# Swapping side chains on a minibinder for a glucose PTS IIA component

The target is the PTS system, glucose subfamily, IIA component from Solobacterium.

Target sequence: MFLFHKKSMIYSPCDGTFKPLSEVKDEVFSKELMGKGFAVVPINGDIHSPVDGKVTMVFPTKHAIGITDRNNIEYILHIGIDTVQLKGAGFNVCVQEGDSVKAGDLLVNCDLAILKQAGYQTDVLVIVTNHKDVRIKQAGNLKVKEEIAYCENI

Starting binder: MSEEKKERIKKIREFVKENKEEFKKKFLENGFSEEDFKAALDIVDDNKDKIAKAKKKYSRLKMKFYIYFLYRFLLGLDGIDIEDLKALREAFFE

Here is the predicted structure of the unmutated complex.
Amino acid sequence: MFLFHKKSMIYSPCDGTFKPLSEVKDEVFSKELMGKGFAVVPINGDIHSPVDGKVTMVFPTKHAIGITDRNNIEYILHIGIDTVQLKGAGFNVCVQEGDSVKAGDLLVNCDLAILKQAGYQTDVLVIVTNHKDVRIKQAGNLKVKEEIAYCENI
Amino acid sequence: MSEEKKERIKKIREFVKENKEEFKKKFLENGFSEEDFKAALDIVDDNKDKIAKAKKKYSRLKMKFYIYFLYRFLLGLDGIDIEDLKALREAFFE
Repeated sequence: MFLFHKKSMIYSPCDGTFKPLSEVKDEVFSKELMGKGFAVVPINGDIHSPVDGKVTMVFPTKHAIGITDRNNIEYILHIGIDTVQLKGAGFNVCVQEGDSVKAGDLLVNCDLAILKQAGYQTDVLVIVTNHKDVRIKQAGNLKVKEEIAYCENI
Repeated sequence: MSEEKKERIKKIREFVKENKEEFKKKFLENGFSEEDFKAALDIVDDNKDKIAKAKKKYSRLKMKFYIYFLYRFLLGLDGIDIEDLKALREAFFE
């Protein structure tokens, strides 16, 4: 009998530059009150699923999406900082609650020019809300579907 | 729960009670419903029957967004610090 070691792989949600969560300009996220994770500063507004799973929430203002994977790990994909204040402007969501998604599926087309012109930080956050053993595999410049992190000891 | 954590949670409850209308206004402005606001209050008040009812109706992620906006509201208040917010997280979602 072998010992099965579960992992939940986490991929980059966008093309961009890795940013540690501690450097995000939102104290609730940077102090890990919502969970462990990371950010990617995007170079374009195509925002993709960072995991295989089921969409369990689309926030009414469309700046945030909740996904639950097959290991019952819960993720928040949060686009920008304070972007709830845009009230949906600039967010074109391509999914709805109940949809199955794979890593790399387009979830949101975000108009980054709207965010930048209004003075918002564009950081795309991937937050793991119900698991503490999150490991970062790589940093630097990232492309969609690159393996960035994983949850272990599930 | 430690006595320090209990005191921090009591302080949070008092601040929420004293600022209930402002908290409600912020909640509604950020896309939540009146029902969402009631659920958030039940979490703060540690009302076990109402929390269990909310858990049957709402996903765990949605309830965590209630706590996120509560954190954002509380961080703007004098006398609330990050350790108060950590105590709240530990009390209701660990």

All structures and binding outcomes here come from computer prediction, and none has been measured.

## Candidate 1

Q: Is R72A+R89Y predicted to improve on the parent, the best design so far?

A: No, it is a step backward, so the starting binder stays. In binder helix 4, R72 forms salt bridges with target D26 and D82, which alanine cannot reach. In helix 5, tyrosine still touches target L33 but loses R89's hydrogen bond to its backbone. Either loss could matter.

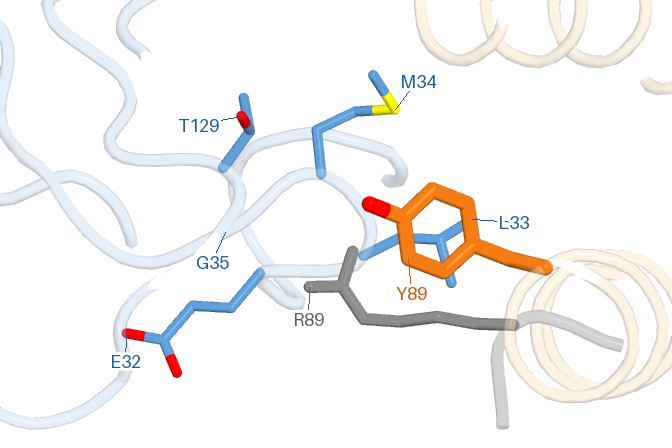
R89Y near target E32, L33, M34 and T129, with the old side chain gray, the new one orange and target residues blue. These views use one predicted model apiece and draw its polar contacts as dashes; the discussion ignores those that don't recur across predictions.

## Candidate 2

Q: Does F65M+F92Y make the binder less effective in the model?

A: No, more effective, and this becomes the parent. Methionine in helix 4 keeps phenylalanine's contacts with target M57, F59, A64 and I76 and also reaches H78. Its flexible chain may fit this largely hydrophobic patch better. Position 92 stays off the target, though its swap could contribute indirectly.

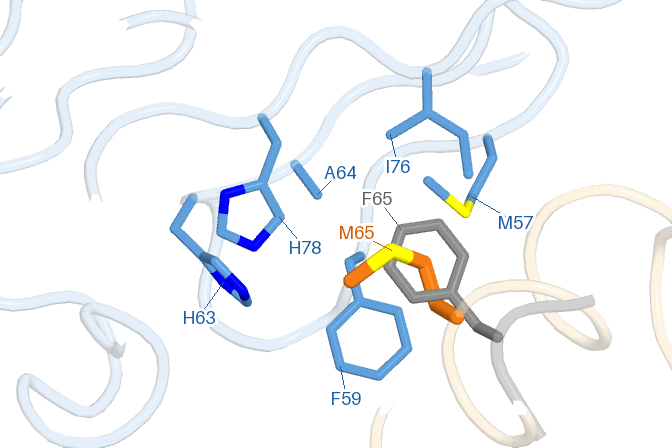
F65M among target M57, F59, A64, I76 and H78.

## Candidate 3

Q: What is the predicted consequence of M65S+Y68F for target engagement?

A: Probably much weaker engagement, so the parent stays. Small, polar serine loses target A64, I76 and H78. A helical turn away, phenylalanine lacks the hydroxyl that Y68 uses to bond with target D26, and holds on to only M34.

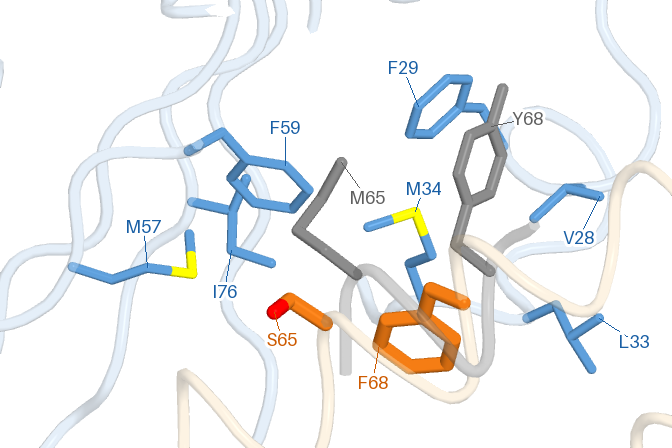
Y68F+M65S with target V28, F29, M34, M57, F59 and I76.

## Candidate 4

Q: With M65F+F69I, is predicted binding increased, decreased or unchanged?

A: Decreased, and both swaps are dropped. Restoring phenylalanine at 65 gives up target H78, while isoleucine at 69 touches target F59 instead of V84. This fits a preference for methionine at 65, without proving it.

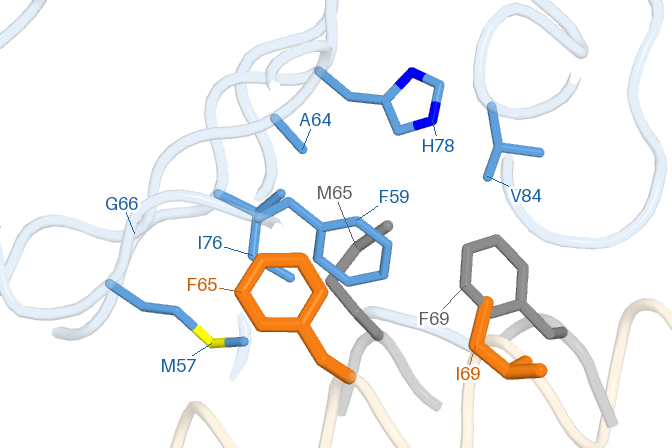
M65F+F69I beside target M57, F59, I76, H78 and V84.

## Candidate 5

Q: A basic question: what does M65Q+Y68F do to predicted affinity?

A: It reduces it sharply, and the parent stands. Glutamine is about as long as methionine, yet loses target A64, I76 and H78 just as serine does, suggesting that this patch needs nonpolar character as well as reach. Binder F68 keeps target V28, F29 and M34 but again lacks the D26 hydrogen bond.

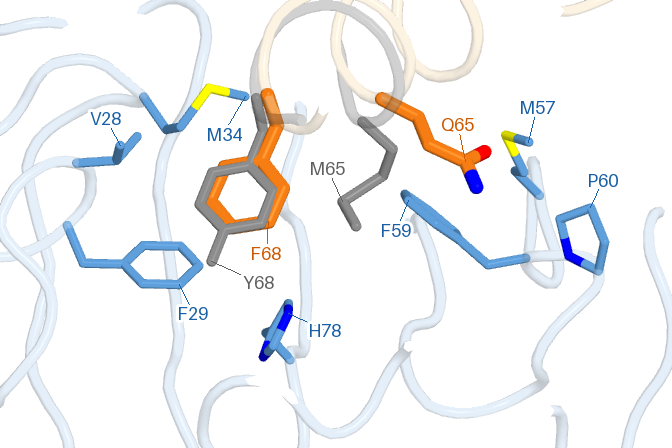
Y68F+M65Q near target V28, F29, M34, M57 and F59.

## Candidate 6

Q: How's modelled binding affected by K55R+R72K?

A: Positively, and both swaps carry forward. Lysine at 72 preserves arginine's salt bridges to target D26 and D82, while position 55, in helix 3, stays clear of the target. Elsewhere, binder L61 reaches target T129 and binder R89 bonds to the target's L33 backbone. The swapped residues' own contacts don't explain the gain.

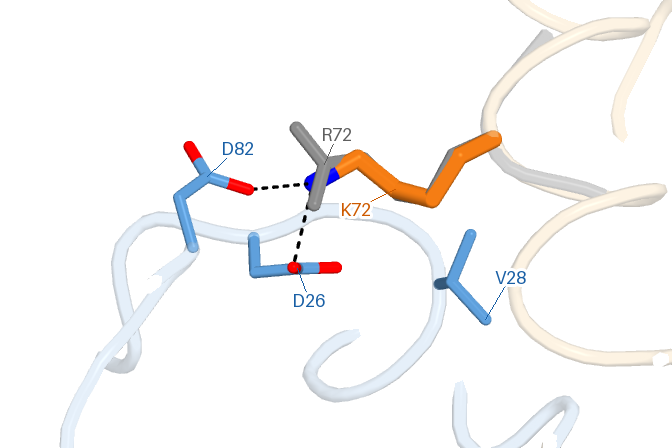
R72K with target D26, V28 and D82.

## Candidate 7

Q: Is K62M+F69Y+D81E predicted to beat the parent?

A: Yes, an improvement, making it the new parent. Methionine at 62 lies against target M57, F59 and P60 as lysine does, but brings no charge to that nonpolar surface. Tyrosine at 69 keeps target F59 and V84 and adds a hydrogen bond to H63. Loop position 81 stays out of contact. Both helix 4 swaps plausibly help, but neither is tested alone.

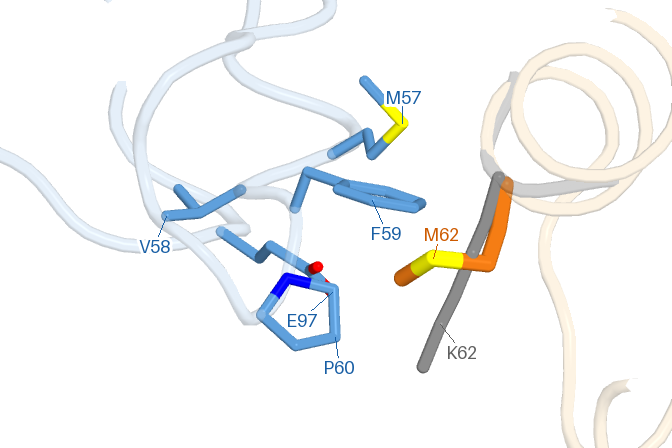
K62M against target M57, F59 and P60.

## Candidate 8

Q: Is E29F+K64E+I82T expected to make the binder less effective?

A: Yes, less effective, so the parent remains. Reversing the charge at 64 removes a salt bridge to target E74 and a hydrogen bond to T129. Binder position 29 loses its backbone bond to target K87, and position 82 trades target E27 and K31 for L33. An acid near E74 is a likely, though unproven, culprit.

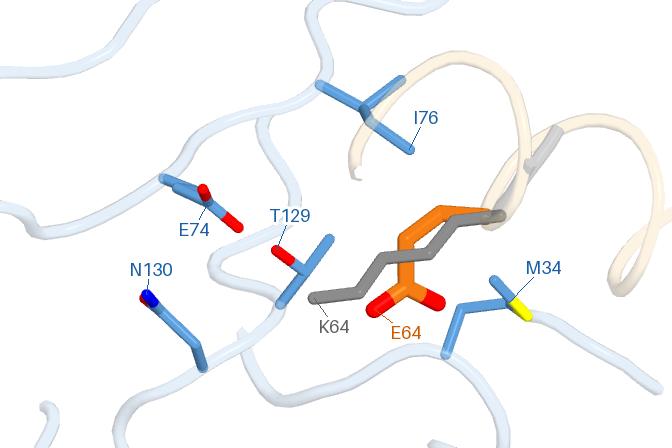
K64E near target M34, E74 and T129.

## Candidate 9

Q: What does the model predict for engagement after L61D+K64A?

A: Probably weaker engagement, and neither swap is kept. Binder L61 covers target M57, G66, E74 and I76. Aspartate gains a hydrogen bond to target T56 but loses I76 and puts a negative charge beside E74, just as alanine at 64 removes the positive one. This edge of the site appears to dislike acids.

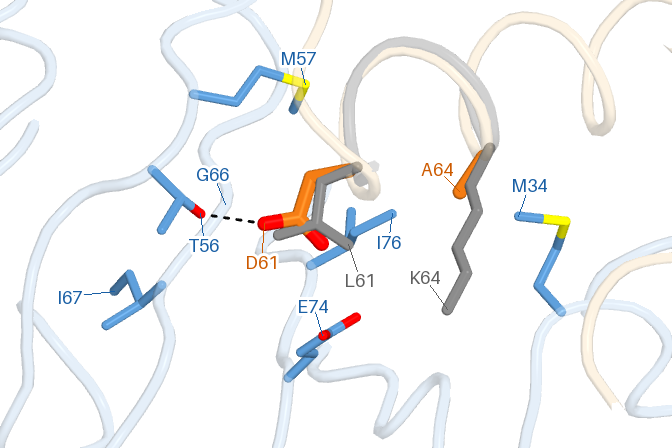
L61D+K64A with target T56, M57, G66, E74 and I76.

## Candidate 10

Q: Does S2T+K5E+G31I increase predicted binding, decrease it or leave it unchanged?

A: It decreases it, so the parent holds. Binder positions 2 and 5 are away from the interface. In the loop, G31 only grazes target K87, whereas isoleucine rests on T61 and K87, but neighboring binder F32 loses target V84. The loop may need glycine's flexibility.

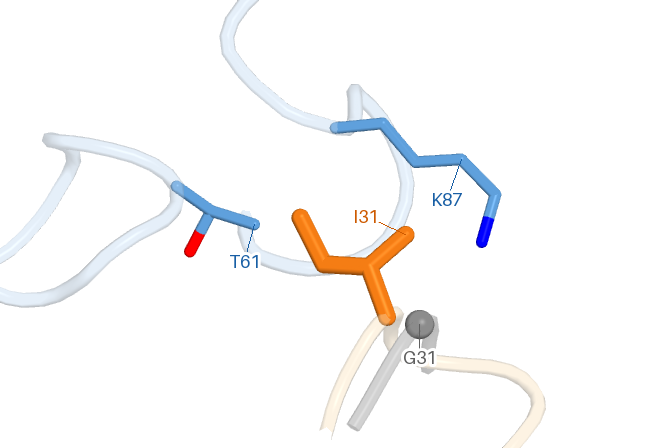
G31I beside target T61 and K87.

## Candidate 11

Q: What does G31I+D36L do to computed affinity?

A: It reduces it, and the swaps are discarded. This time isoleucine just brushes target V84, and position 36, in helix 2, touches the target in neither form. Binder F32 again loses V84, strengthening the suspicion that a branched residue at 31 distorts the loop.

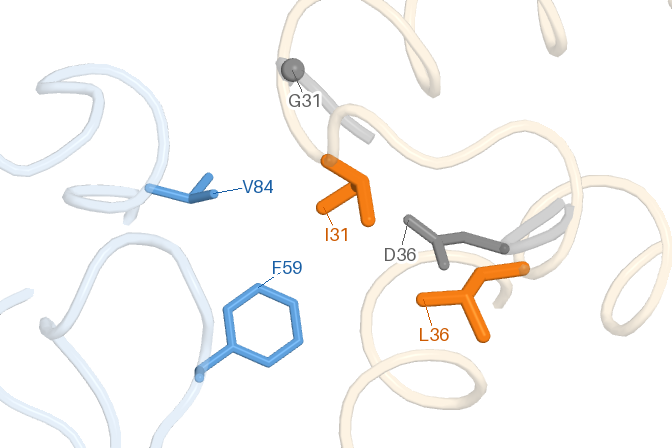
G31I+D36L with target F59 and V84.

## Candidate 12

Q: How's predicted binding affected by Y68W+Y71L?

A: Negatively, leaving the parent in place. Tryptophan still covers target V28, F29 and M34 but loses the D26 hydrogen bond. Leucine at 71 keeps target V28 and lets go of L33 and M34. Tyrosine seems to supply a useful hydroxyl at 68 and a broad ring at 71.

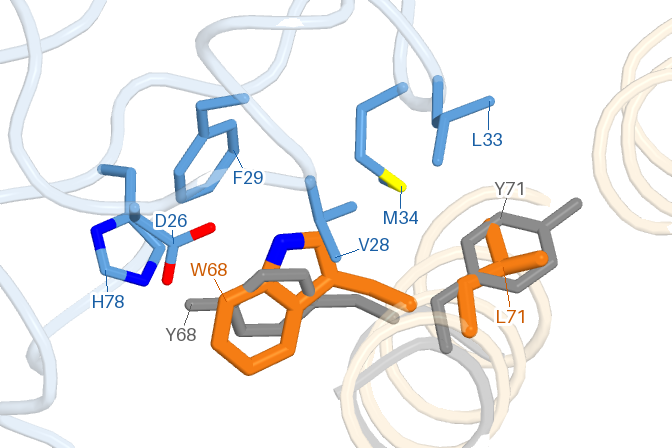
Y68W+Y71L near target D26, V28, F29, L33 and M34.

## Candidate 13

Q: Does the model rate L75Q+A91S an improvement?

A: No, a large step backward, and the parent stays. L75, in helix 4, leans on target E27, which glutamine hardly reaches. Position 91 is off the interface, and binder Y71 loses target M34. These small changes don't explain so large a drop; the more polar residues may unsettle the binder's own packing.

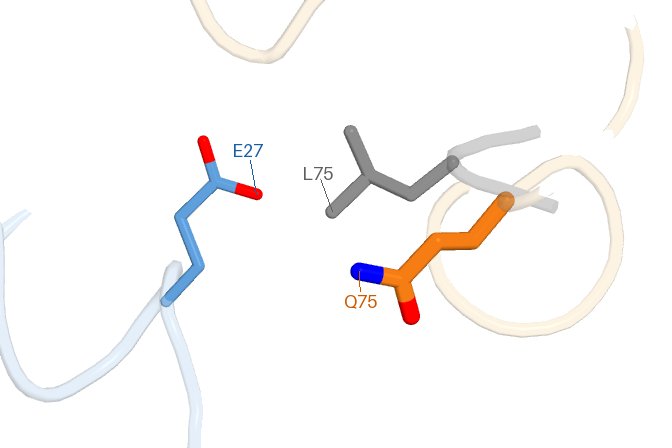
L75Q by target E27, with the old binder overlaid on the new pose.

## Candidate 14

Q: Does E29F+K72L leave the binder less effective in the model?

A: No, about equally effective, so the parent is retained. Binder position 29, in helix 1, keeps its bond to target K87, which runs through the backbone and needs no particular side chain. Leucine at 72 keeps target V28 but forfeits the D26 and D82 salt bridges. These may be dispensable, unless E29F offsets their loss.

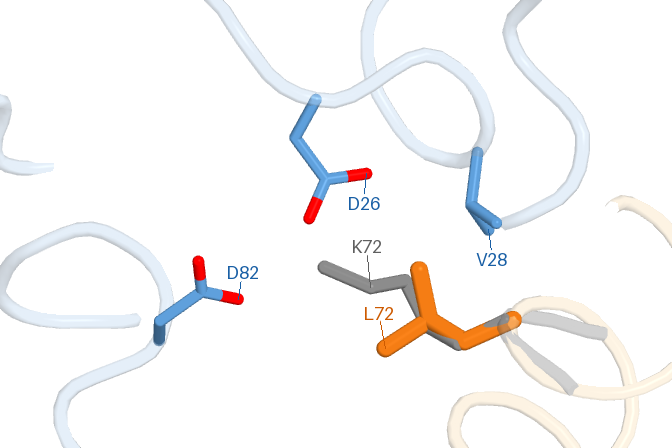
K72L with target D26, V28 and D82.

## Candidate 15

Q: What is the likely consequence of F32A+L75I+R89Y for predicted engagement?

A: Probably weaker engagement, so nothing carries forward. Alanine removes the loop's ring from target F59 and V84, while isoleucine at 75 still meets target E27. Tyrosine at 89 touches target M34 but replaces none of arginine's hydrogen bonds to the L33, M34 and T129 backbones, which probably suit a long, multipronged donor.

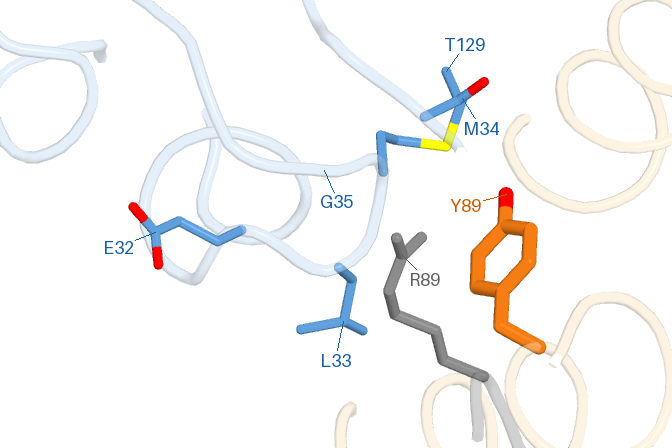
R89Y beside target L33, M34 and T129.

## Candidate 16

Q: With M62P+I82L+R89Y, is computed binding increased, decreased or unchanged?

A: Greatly decreased, and the parent stands. Proline at 62 keeps target M57 but loses F59 and P60, and may distort helix 4. The binder shifts on the target, positions 82 and 89 come away entirely, and new contacts, including a salt bridge from binder D84 to target K87, fail to compensate.

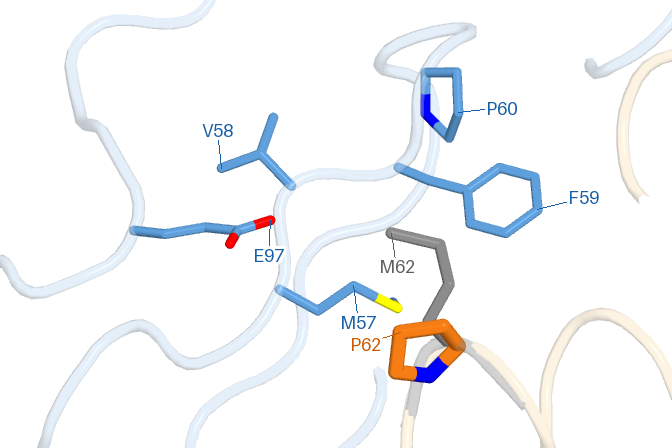
M62P near target M57, F59 and P60.

## Candidate 17

Q: What does M65A+Y71N+R89Q do to predicted affinity?

A: It reduces it heavily, and all three swaps are dropped. Alanine at 65 reaches only target F59, asparagine at 71 only target V28, and glutamine at 89 bonds only to the target's L33 backbone. Shortening these side chains probably leaves both hydrophobic patches poorly covered.

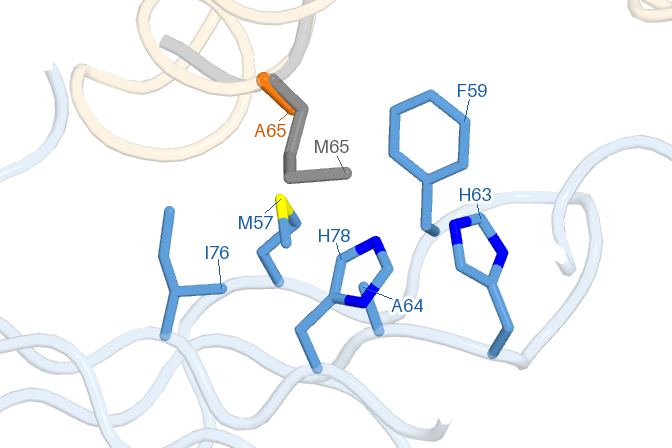
M65A among target M57, F59, A64 and I76.

## What this target wants

The best design is candidate 7, carrying K55R+K62M+F65M+F69Y+R72K+D81E+F92Y. It is predicted to bind far better than the start, with a confidently modelled interface.

Final binder: MSEEKKERIKKIREFVKENKEEFKKKFLENGFSEEDFKAALDIVDDNKDKIAKARKKYSRLMMKMYIYYLYKFLLGLDGIEIEDLKALREAYFE

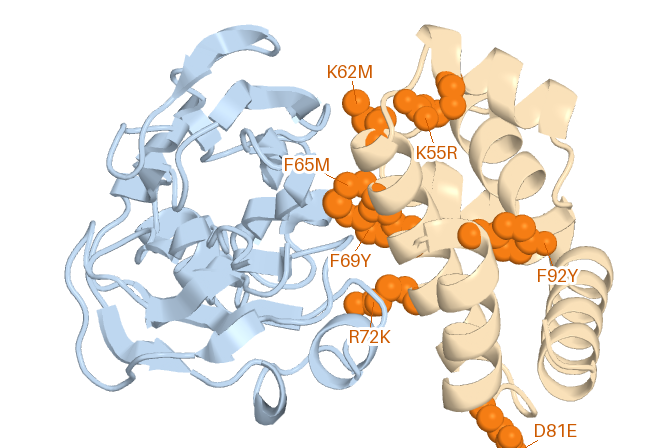
The final complex, with the target pale blue, the binder pale orange and side chains that differ from the start as orange spheres.

Because swaps come in groups, preferences at single positions are inferences. The predictions favor a helix 4 that covers two hydrophobic patches. Binder L61, M62 and M65 offer nonpolar chains to the patch around target M57, F59 and I76, while Y68 and Y71 lay rings over the one around target V28, L33 and M34. Binder F32 and Y69 add aromatic cover at target F59 and V84.

Around these patches, the predictions favor tyrosine hydroxyls at 68 and 69 for target D26 and H63, lysine at 64 for target E74, and arginine at 89 for the target's backbone. Lysine suits 72, though its charge may be optional. They disfavor acids at 61 or 64, small or polar residues at 65, shorter ones at 71, and tyrosine at 89. Proline at 62, isoleucine in place of G31 and glutamine in place of L75 also appear only in candidates with weaker predicted binding.